Interviewer: What is the target, and where does the minibinder sit?

Designer: It is a bacterial acyl carrier protein, and the site is a largely helical face where acidic residues surround a hydrophobic patch. Every structure and binding outcome here comes from computation rather than experiment.

Interviewer: The target sequence is MYYFALHLENISKMSEIAEKVKKIIIDKLGVDESEVTNEASFTNDLGADSLDTVELIMEFEKEFKVPIPDDQAEKIQTVGQAIEFLEANQA

The starting binder is SPEEEEAVKDMKKYQEEVVKMPPEEVSAFSILRVFVAILRAYKAGAKPELVKEYLEILEKKLAEVMKESDDPEFEEIKEYIKKLKEELEKGEKQ

Folding the sequences together gives this model.
């Protein structure tokens, strides 16, 4: 029970990051929630241009208080990649 | 306003970081992040003359970078800078 409860708490935190990321994307890009899947590409699937993508990265940095270096930011092309990066680097 | 002050602080920080970088190390993402920071400062109420000053500094840096690279994304950023400068000039004509 003890270790199992800690494991469940960690899963819940990961869900919260995903929810916040998706909300930021919906608000910023004006897309429907159903379009914002982990596999969705910001540019190819969600209609983001280069400005939108940079704005999203900067909003993620601000919301989660996680610096995203430029070389790492360039590799974040899908919703799932953003979530994975933030989950791995969230303080 | 606090929002304007924070946006101006961010704009100054990001531009300082890019200006220090050798042109061959500057990515399109790096330049575009500075542009977004300038745009945020403008939308938050920063004075047009300050915004224009930072756009001109960024434009000079972009010109240096473009001597080192033919990446078509830099031309796109050049267009973003041009459009914001035009918007600032329209606001001055009140």
């Amino acid at each position: 029970m003890y270790y199992f409860a800690l494991h469940l708490e960690n899963i819940s935190k990961m869900s919260e990051i995903a929810e916040k990321v998706k909300k930021i994307i919906i608000d910023k890009l004006g897309v429907d929630e159903s379009e914002v899947t982990n596999e969705a590409s910001f540019t190819n699937d969600l209609g983001a241009d280069s400005l939108d993508t940079v704005e999203l990265i900067m909003e993620f940095e601000k919301e989660f208080k996680v610096p995203i270096p430029d070389d790492q930011a360039e590799k974040i092309q899908t919703v799932g990649q953003a979530i994975e990066f933030l989950e791995a680097n969230q303080a | 306003s606090p929002e304007e002050e924070e946006a101006v602080k961010d704009m100054k920080k990001y531009q300082e970081e890019v200006v220090k970088m050798p042109p061959e190390e500057v990515s399109a993402f790096s330049i575009l992040r500075v542009f977004v920071a300038i745009l945020r400062a403008y939308k938050a109420g920063a004075k047009p003359e300050l915004v224009k000053e930072y756009l001109e500094i960024l434009e000079k840096k972009l010109a240096e970078v473009m001597k080192e690279s033919d990446d078509p994304e830099f031309e796109e950023i050049k267009e973003y800078i041009k459009k914001l400068k035009e918007e600032l000039e329209k606001g001055e004509k009140q």

Take binder Phe29 to Thr with Leu39 to Lys. Is binding increased, decreased or unchanged?

Designer: Both lie in binder helix 2. Phe29 rests against target Val54, Ile57, Asp70, Ala73 and Glu74, while Leu39 has no steady partner. Predicted binding increases, making this mutant the incumbent, the design that further mutations build on. Thr29 keeps only Asp70, and binder Ser27 and Ser30 lose hydrogen bonds. However, Lys39 forms a salt bridge with target Glu55, and binder Tyr80 hydrogen-bonds to target Asp49. These gains may outweigh the losses, though neither mutation is isolated.

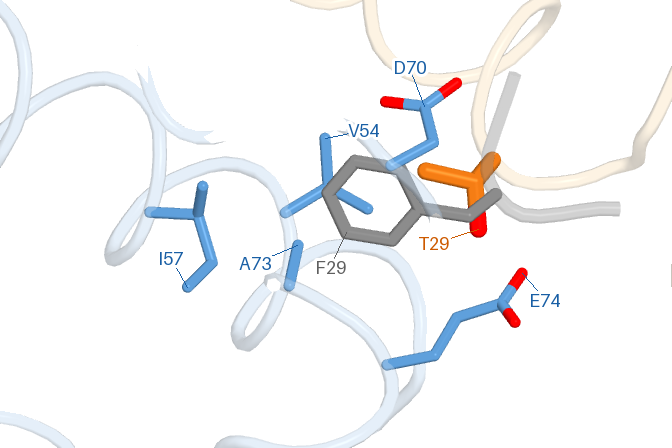
Phe29 to Thr, with the old side chain gray, the new one orange, and target residues including Val54 and Asp70 blue. These views use one predicted model apiece and draw its polar contacts as dashes; the description keeps to bonds found in a majority of the models.

Interviewer: How does Thr29 to Ser with Arg33 to Ala alter recognition?

Designer: Thr29 touches target Asp70. Arg33, in helix 2, forms salt bridges with target Glu61 and Asp70, hydrogen-bonds to Ile68's backbone and lies against Met58. Predicted recognition worsens greatly, with no reliable placement of the binder. Losing arginine's network is the likeliest cause.

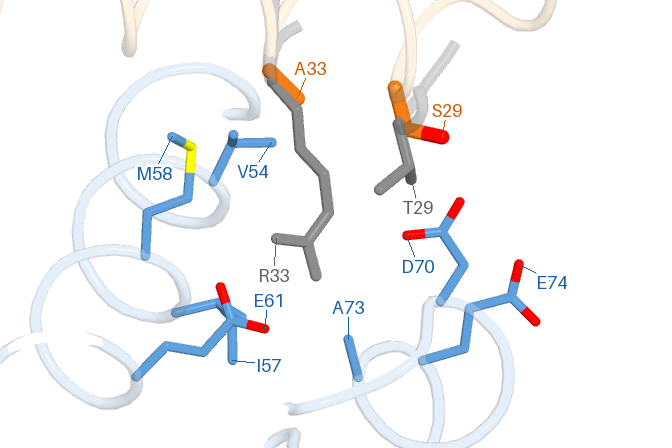
Arg33 to Ala and Thr29 to Ser, with target Met58, Glu61 and Asp70.

Interviewer: How does binding shift, if at all, with Ser30 to Tyr, Arg33 to Phe and Arg40 to Leu?

Designer: Along helix 2, Ser30 grazes target Asp70, Arg33 holds its network, and Arg40 touches target Met58 and pairs with Glu59. Modelled binding shifts far downward. Phe33 covers the hydrophobic patch, while Tyr30 and Leu40 hardly engage. The added packing apparently cannot replace the charge pairs.

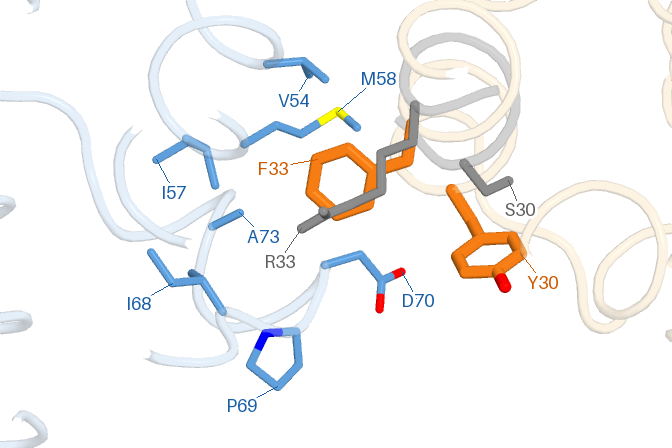
Arg33 to Phe and Ser30 to Tyr, near target Val54, Met58 and Asp70.

Interviewer: Is combining Thr29 to His, Val36 to Asn and Tyr80 to Leu harmful or helpful?

Designer: Thr29 meets target Asp70, and Val36 meets target Glu55 and Met58. Tyr80, in helix 4, reaches target Asp49 and Leu51. The prediction is very harmful. His29 adds packing, but Asn36 keeps only Met58, and Leu80 just brushes Leu51. A polar group on the patch and the lost Asp49 hydrogen bond may both cost.

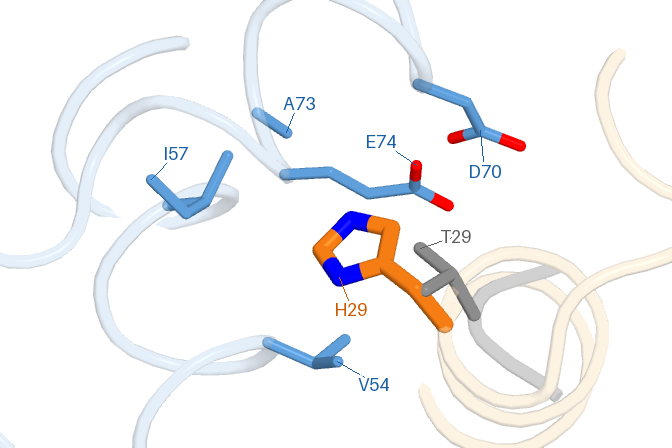
Thr29 to His, near target Val54, Asp70 and Ala73.

Interviewer: What would you anticipate from binder Val51 to Leu, Glu76 to Lys and Tyr80 to Arg?

Designer: Val51, in helix 3, has no steady contact. Glu76, in helix 4, skims target Ser50, and Tyr80 meets target Asp49 and Leu51. An improvement is predicted, and this becomes the incumbent. Arg80 keeps the packing and forms a salt bridge with Asp49, while the other new residues make no lasting contact. That bridge, or more positive charge facing an acidic protein, could explain it.

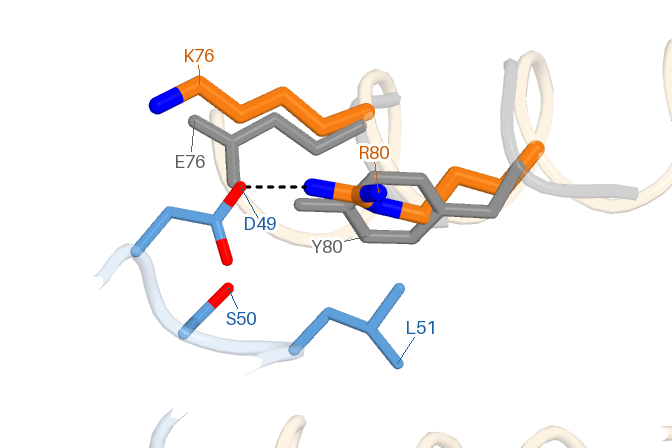
Tyr80 to Arg and Glu76 to Lys, beside target Asp49, Ser50 and Leu51.

Interviewer: How would you classify Arg33 to Pro, Lys39 to Ala and Glu73 to Asn?

Designer: Arg33 pairs with target Glu61 and Asp70, and Lys39 with target Glu55. Glu73, in helix 4, hydrogen-bonds to target Ser50. Computed binding decreases sharply, leaving no trustworthy arrangement. Besides removing a charge, proline may distort helix 2.

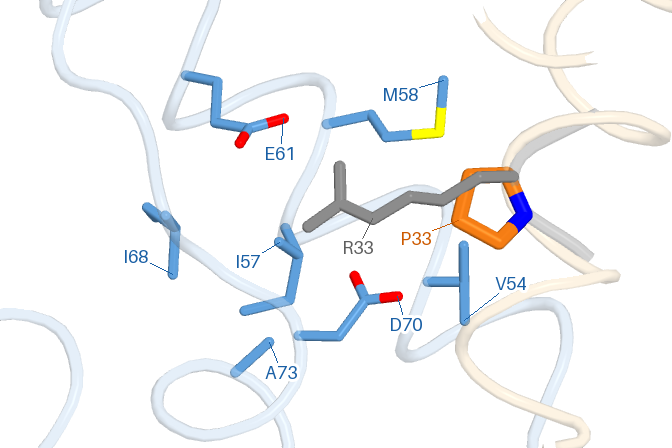
Arg33 to Pro, overlaid on the earlier design's pose, with target Glu61 and Asp70.

Interviewer: What does Val36 to Ile do to recognition?

Designer: Val36 sits in helix 2 against target Glu55 and Met58. Predicted recognition is about unchanged, so valine stays. Isoleucine also reaches target Leu51 and Val54, but binder Lys39 loses its salt bridge, perhaps cancelling the gain.

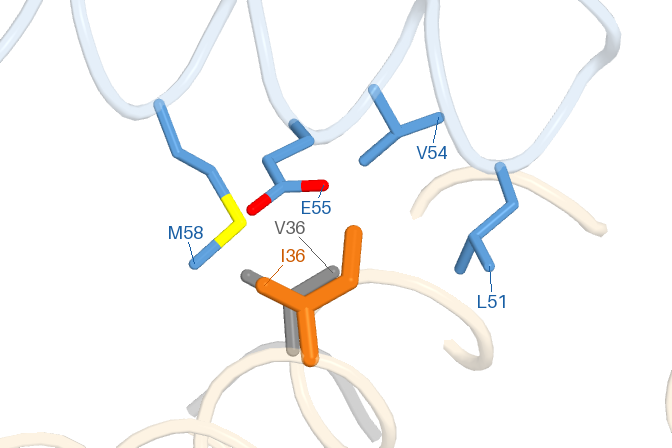
Val36 to Ile, among target Leu51, Val54, Glu55 and Met58.

Interviewer: Does binding shift with Ser30 to Arg and Arg33 to Val?

Designer: Ser30 hardly reaches target Asp70, whereas Arg33 links it with target Glu61, Ile68 and Met58. The predicted shift is downward. Arg30 pairs with Asp70, but Val33 retains only Met58, and binder Tyr14 and Thr29 lose contacts. An arginine one turn away seems an incomplete substitute.

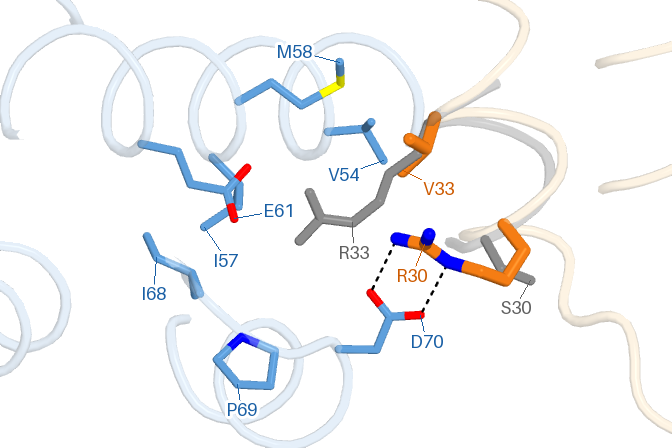
Arg33 to Val and Ser30 to Arg, near target Met58, Glu61 and Asp70.

Interviewer: Do Ser30 to Asn, Arg33 to His and Arg80 to Met help or harm the complex?

Designer: Ser30 skims target Asp70, Arg33 has its network, and Arg80 pairs with target Asp49 beside Leu51. They harm the modelled complex badly. Asn30 and His33 hydrogen-bond to Asp70, and Met80 keeps target Leu51, but both arginines' salt bridges vanish. Neutral contacts probably serve these carboxylates less well.

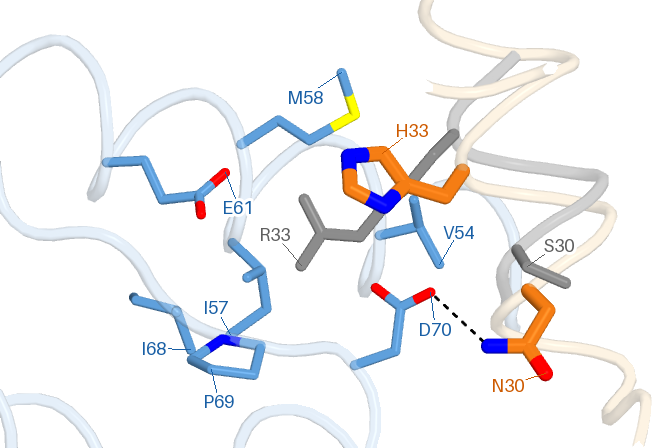
Arg33 to His and Ser30 to Asn, near target Glu61 and Asp70.

Interviewer: What do you expect from Leu32 to Ser with Arg33 to Ala?

Designer: Leu32, in helix 2, covers target Ser50, Leu51 and Val54, while Arg33 bridges target Glu61 and Asp70. I expect a steep decline. No dependable pose emerges, plausibly because packing and charge pairing disappear together.

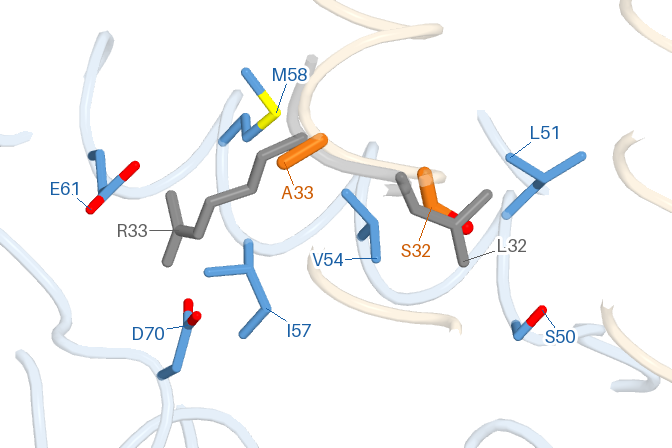
Arg33 to Ala and Leu32 to Ser, with target Leu51, Val54 and Asp70.

Interviewer: Do Arg33 to Tyr and Glu73 to Gln increase binding, decrease it or neither?

Designer: Arg33 holds those same acids, and Glu73 bonds to target Ser50. Predicted binding decreases greatly, without a credible pose to inspect. Tyrosine's bulk presumably cannot stand in for a positive charge, though Gln73 may contribute.

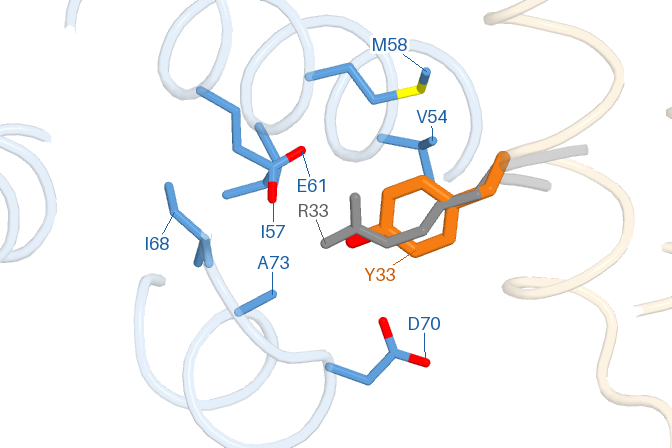
Arg33 to Tyr, with target Met58, Glu61 and Asp70.

Interviewer: How does Phe35 to Leu alter recognition?

Designer: Phe35, in helix 2, leans on target Leu51. Predicted recognition improves, giving a new incumbent. Leu35 keeps that contact, binder Val36 and Lys39 join it, and binder Arg33 reaches target Val54, although Lys39's salt bridge goes. The smaller side chain may let the helix settle more snugly.

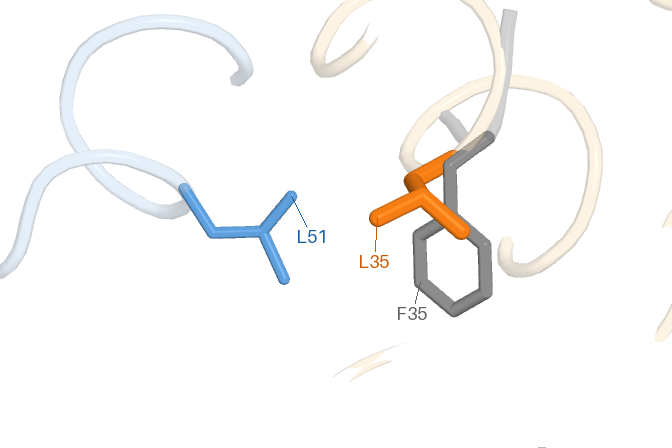
Phe35 to Leu, beside target Leu51.

Interviewer: Which way, if any, does Arg40 to Glu shift binding?

Designer: Arg40 touches target Met58 and pairs with Glu59. Computed binding hardly shifts, and the incumbent stays. Glu40 loses both contacts and sits near target Glu55, a like charge. The contacts don't explain this tolerance.

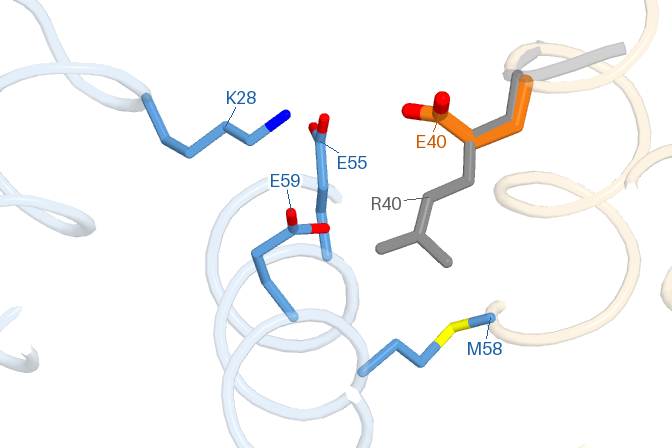
Arg40 to Glu, with target Lys28, Glu55, Met58 and Glu59.

Interviewer: Is Ser30 to Lys with Leu32 to Asn helpful or harmful?

Designer: Ser30 grazes target Asp70, and Leu32 covers target Ser50, Leu51 and Val54. The prediction is roughly neutral, so neither is kept. Lys30 gains a salt bridge to Asp70, while Asn32 loses Ser50. The effects may offset each other.

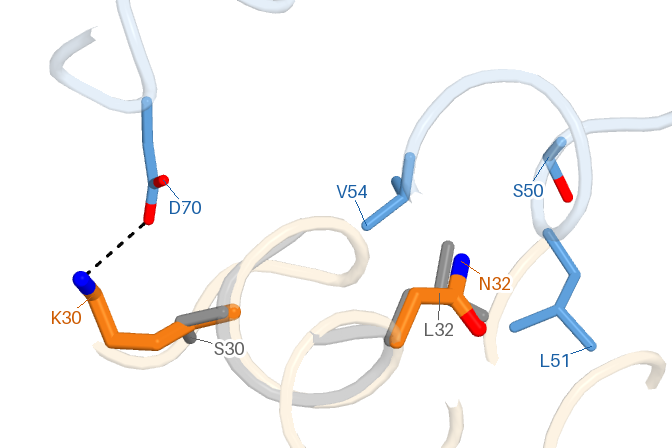
Leu32 to Asn and Ser30 to Lys, near target Ser50, Leu51, Val54 and Asp70.

Interviewer: What would you anticipate from Arg33 to Lys?

Designer: Arg33 now contacts target Val54, Met58, Glu61, Ile68 and Asp70. A decline is predicted. Lysine keeps everything except the Glu61 salt bridge. Charge alone therefore seems insufficient: arginine's broad guanidinium group can probably span both acids where lysine's amine cannot.

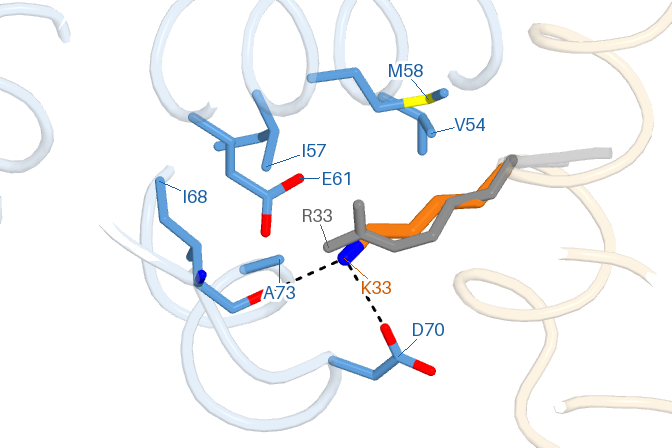
Arg33 to Lys, with target Glu61, Ile68 and Asp70.

Interviewer: How would you classify Arg40 to Glu with Glu56 to Asp?

Designer: Arg40 meets target Met58 and Glu59, while Glu56, in helix 3, has no steady partner. Predicted binding is essentially unchanged, and the incumbent remains. Asp56 stays uninvolved and Glu40 again neighbours target Glu55, suggesting that Arg40's salt bridge is dispensable.

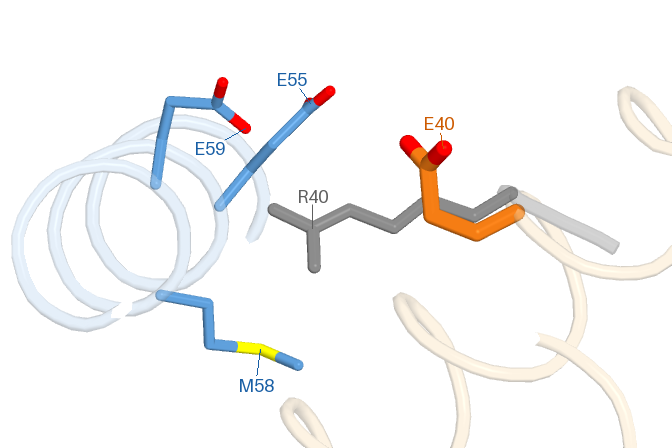
Arg40 to Glu, near target Glu55, Met58 and Glu59.

Interviewer: Does Ser30 to Ala alter recognition?

Designer: Ser30 only brushes target Asp70. Modelled recognition is about the same, so serine stays. Alanine brushes it too, implying that the hydroxyl adds little.

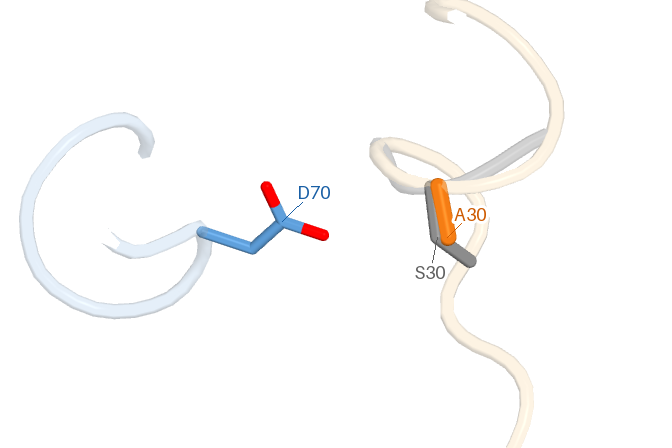
Ser30 to Ala, beside target Asp70.

Interviewer: Which design is best overall?

Designer: The incumbent, with Phe29 to Thr, Phe35 to Leu, Leu39 to Lys, Val51 to Leu, Glu76 to Lys and Tyr80 to Arg. It is predicted to bind far better than the start, with a confidently modelled interface.

Its sequence is SPEEEEAVKDMKKYQEEVVKMPPEEVSATSILRVLVAIKRAYKAGAKPELLKEYLEILEKKLAEVMKESDDPEFEKIKERIKKLKEELEKGEKQ

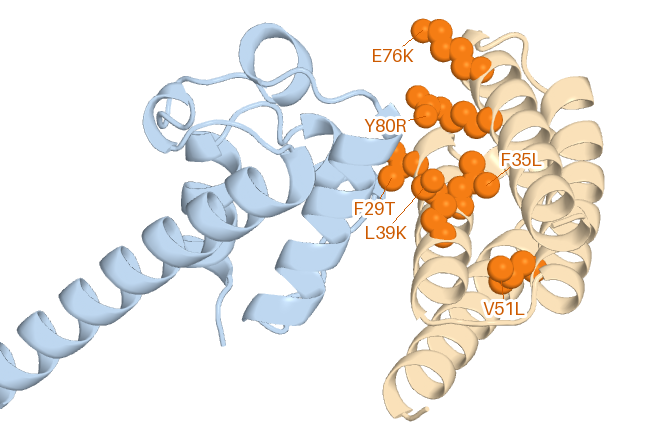
The final complex, with the target pale blue, the binder pale orange, and side chains that differ from the start as orange spheres.

Interviewer: What does this target want from a binder?

Designer: Above all, the predictions favor arginine at binder position 33, reaching target Glu61, Asp70 and the Ile68 backbone. Every mutant replacing it fares worse, although only lysine is tested alone. They also favor aliphatic side chains at 32, 35 and 36 over target Leu51, Val54 and Met58, with leucine preferred to phenylalanine at 35.

Binder Arg80 facing target Asp49 and binder Thr29 beside target Asp70 and Glu74 appear to suit the edges, though each arrives with other mutations. Binder positions 30 and 40 tolerate some change, so not every salt bridge seems to matter. The predictions argue against swapping Arg33 for a small, aromatic or helix-breaking residue, or counting on a nearby charge to replace it.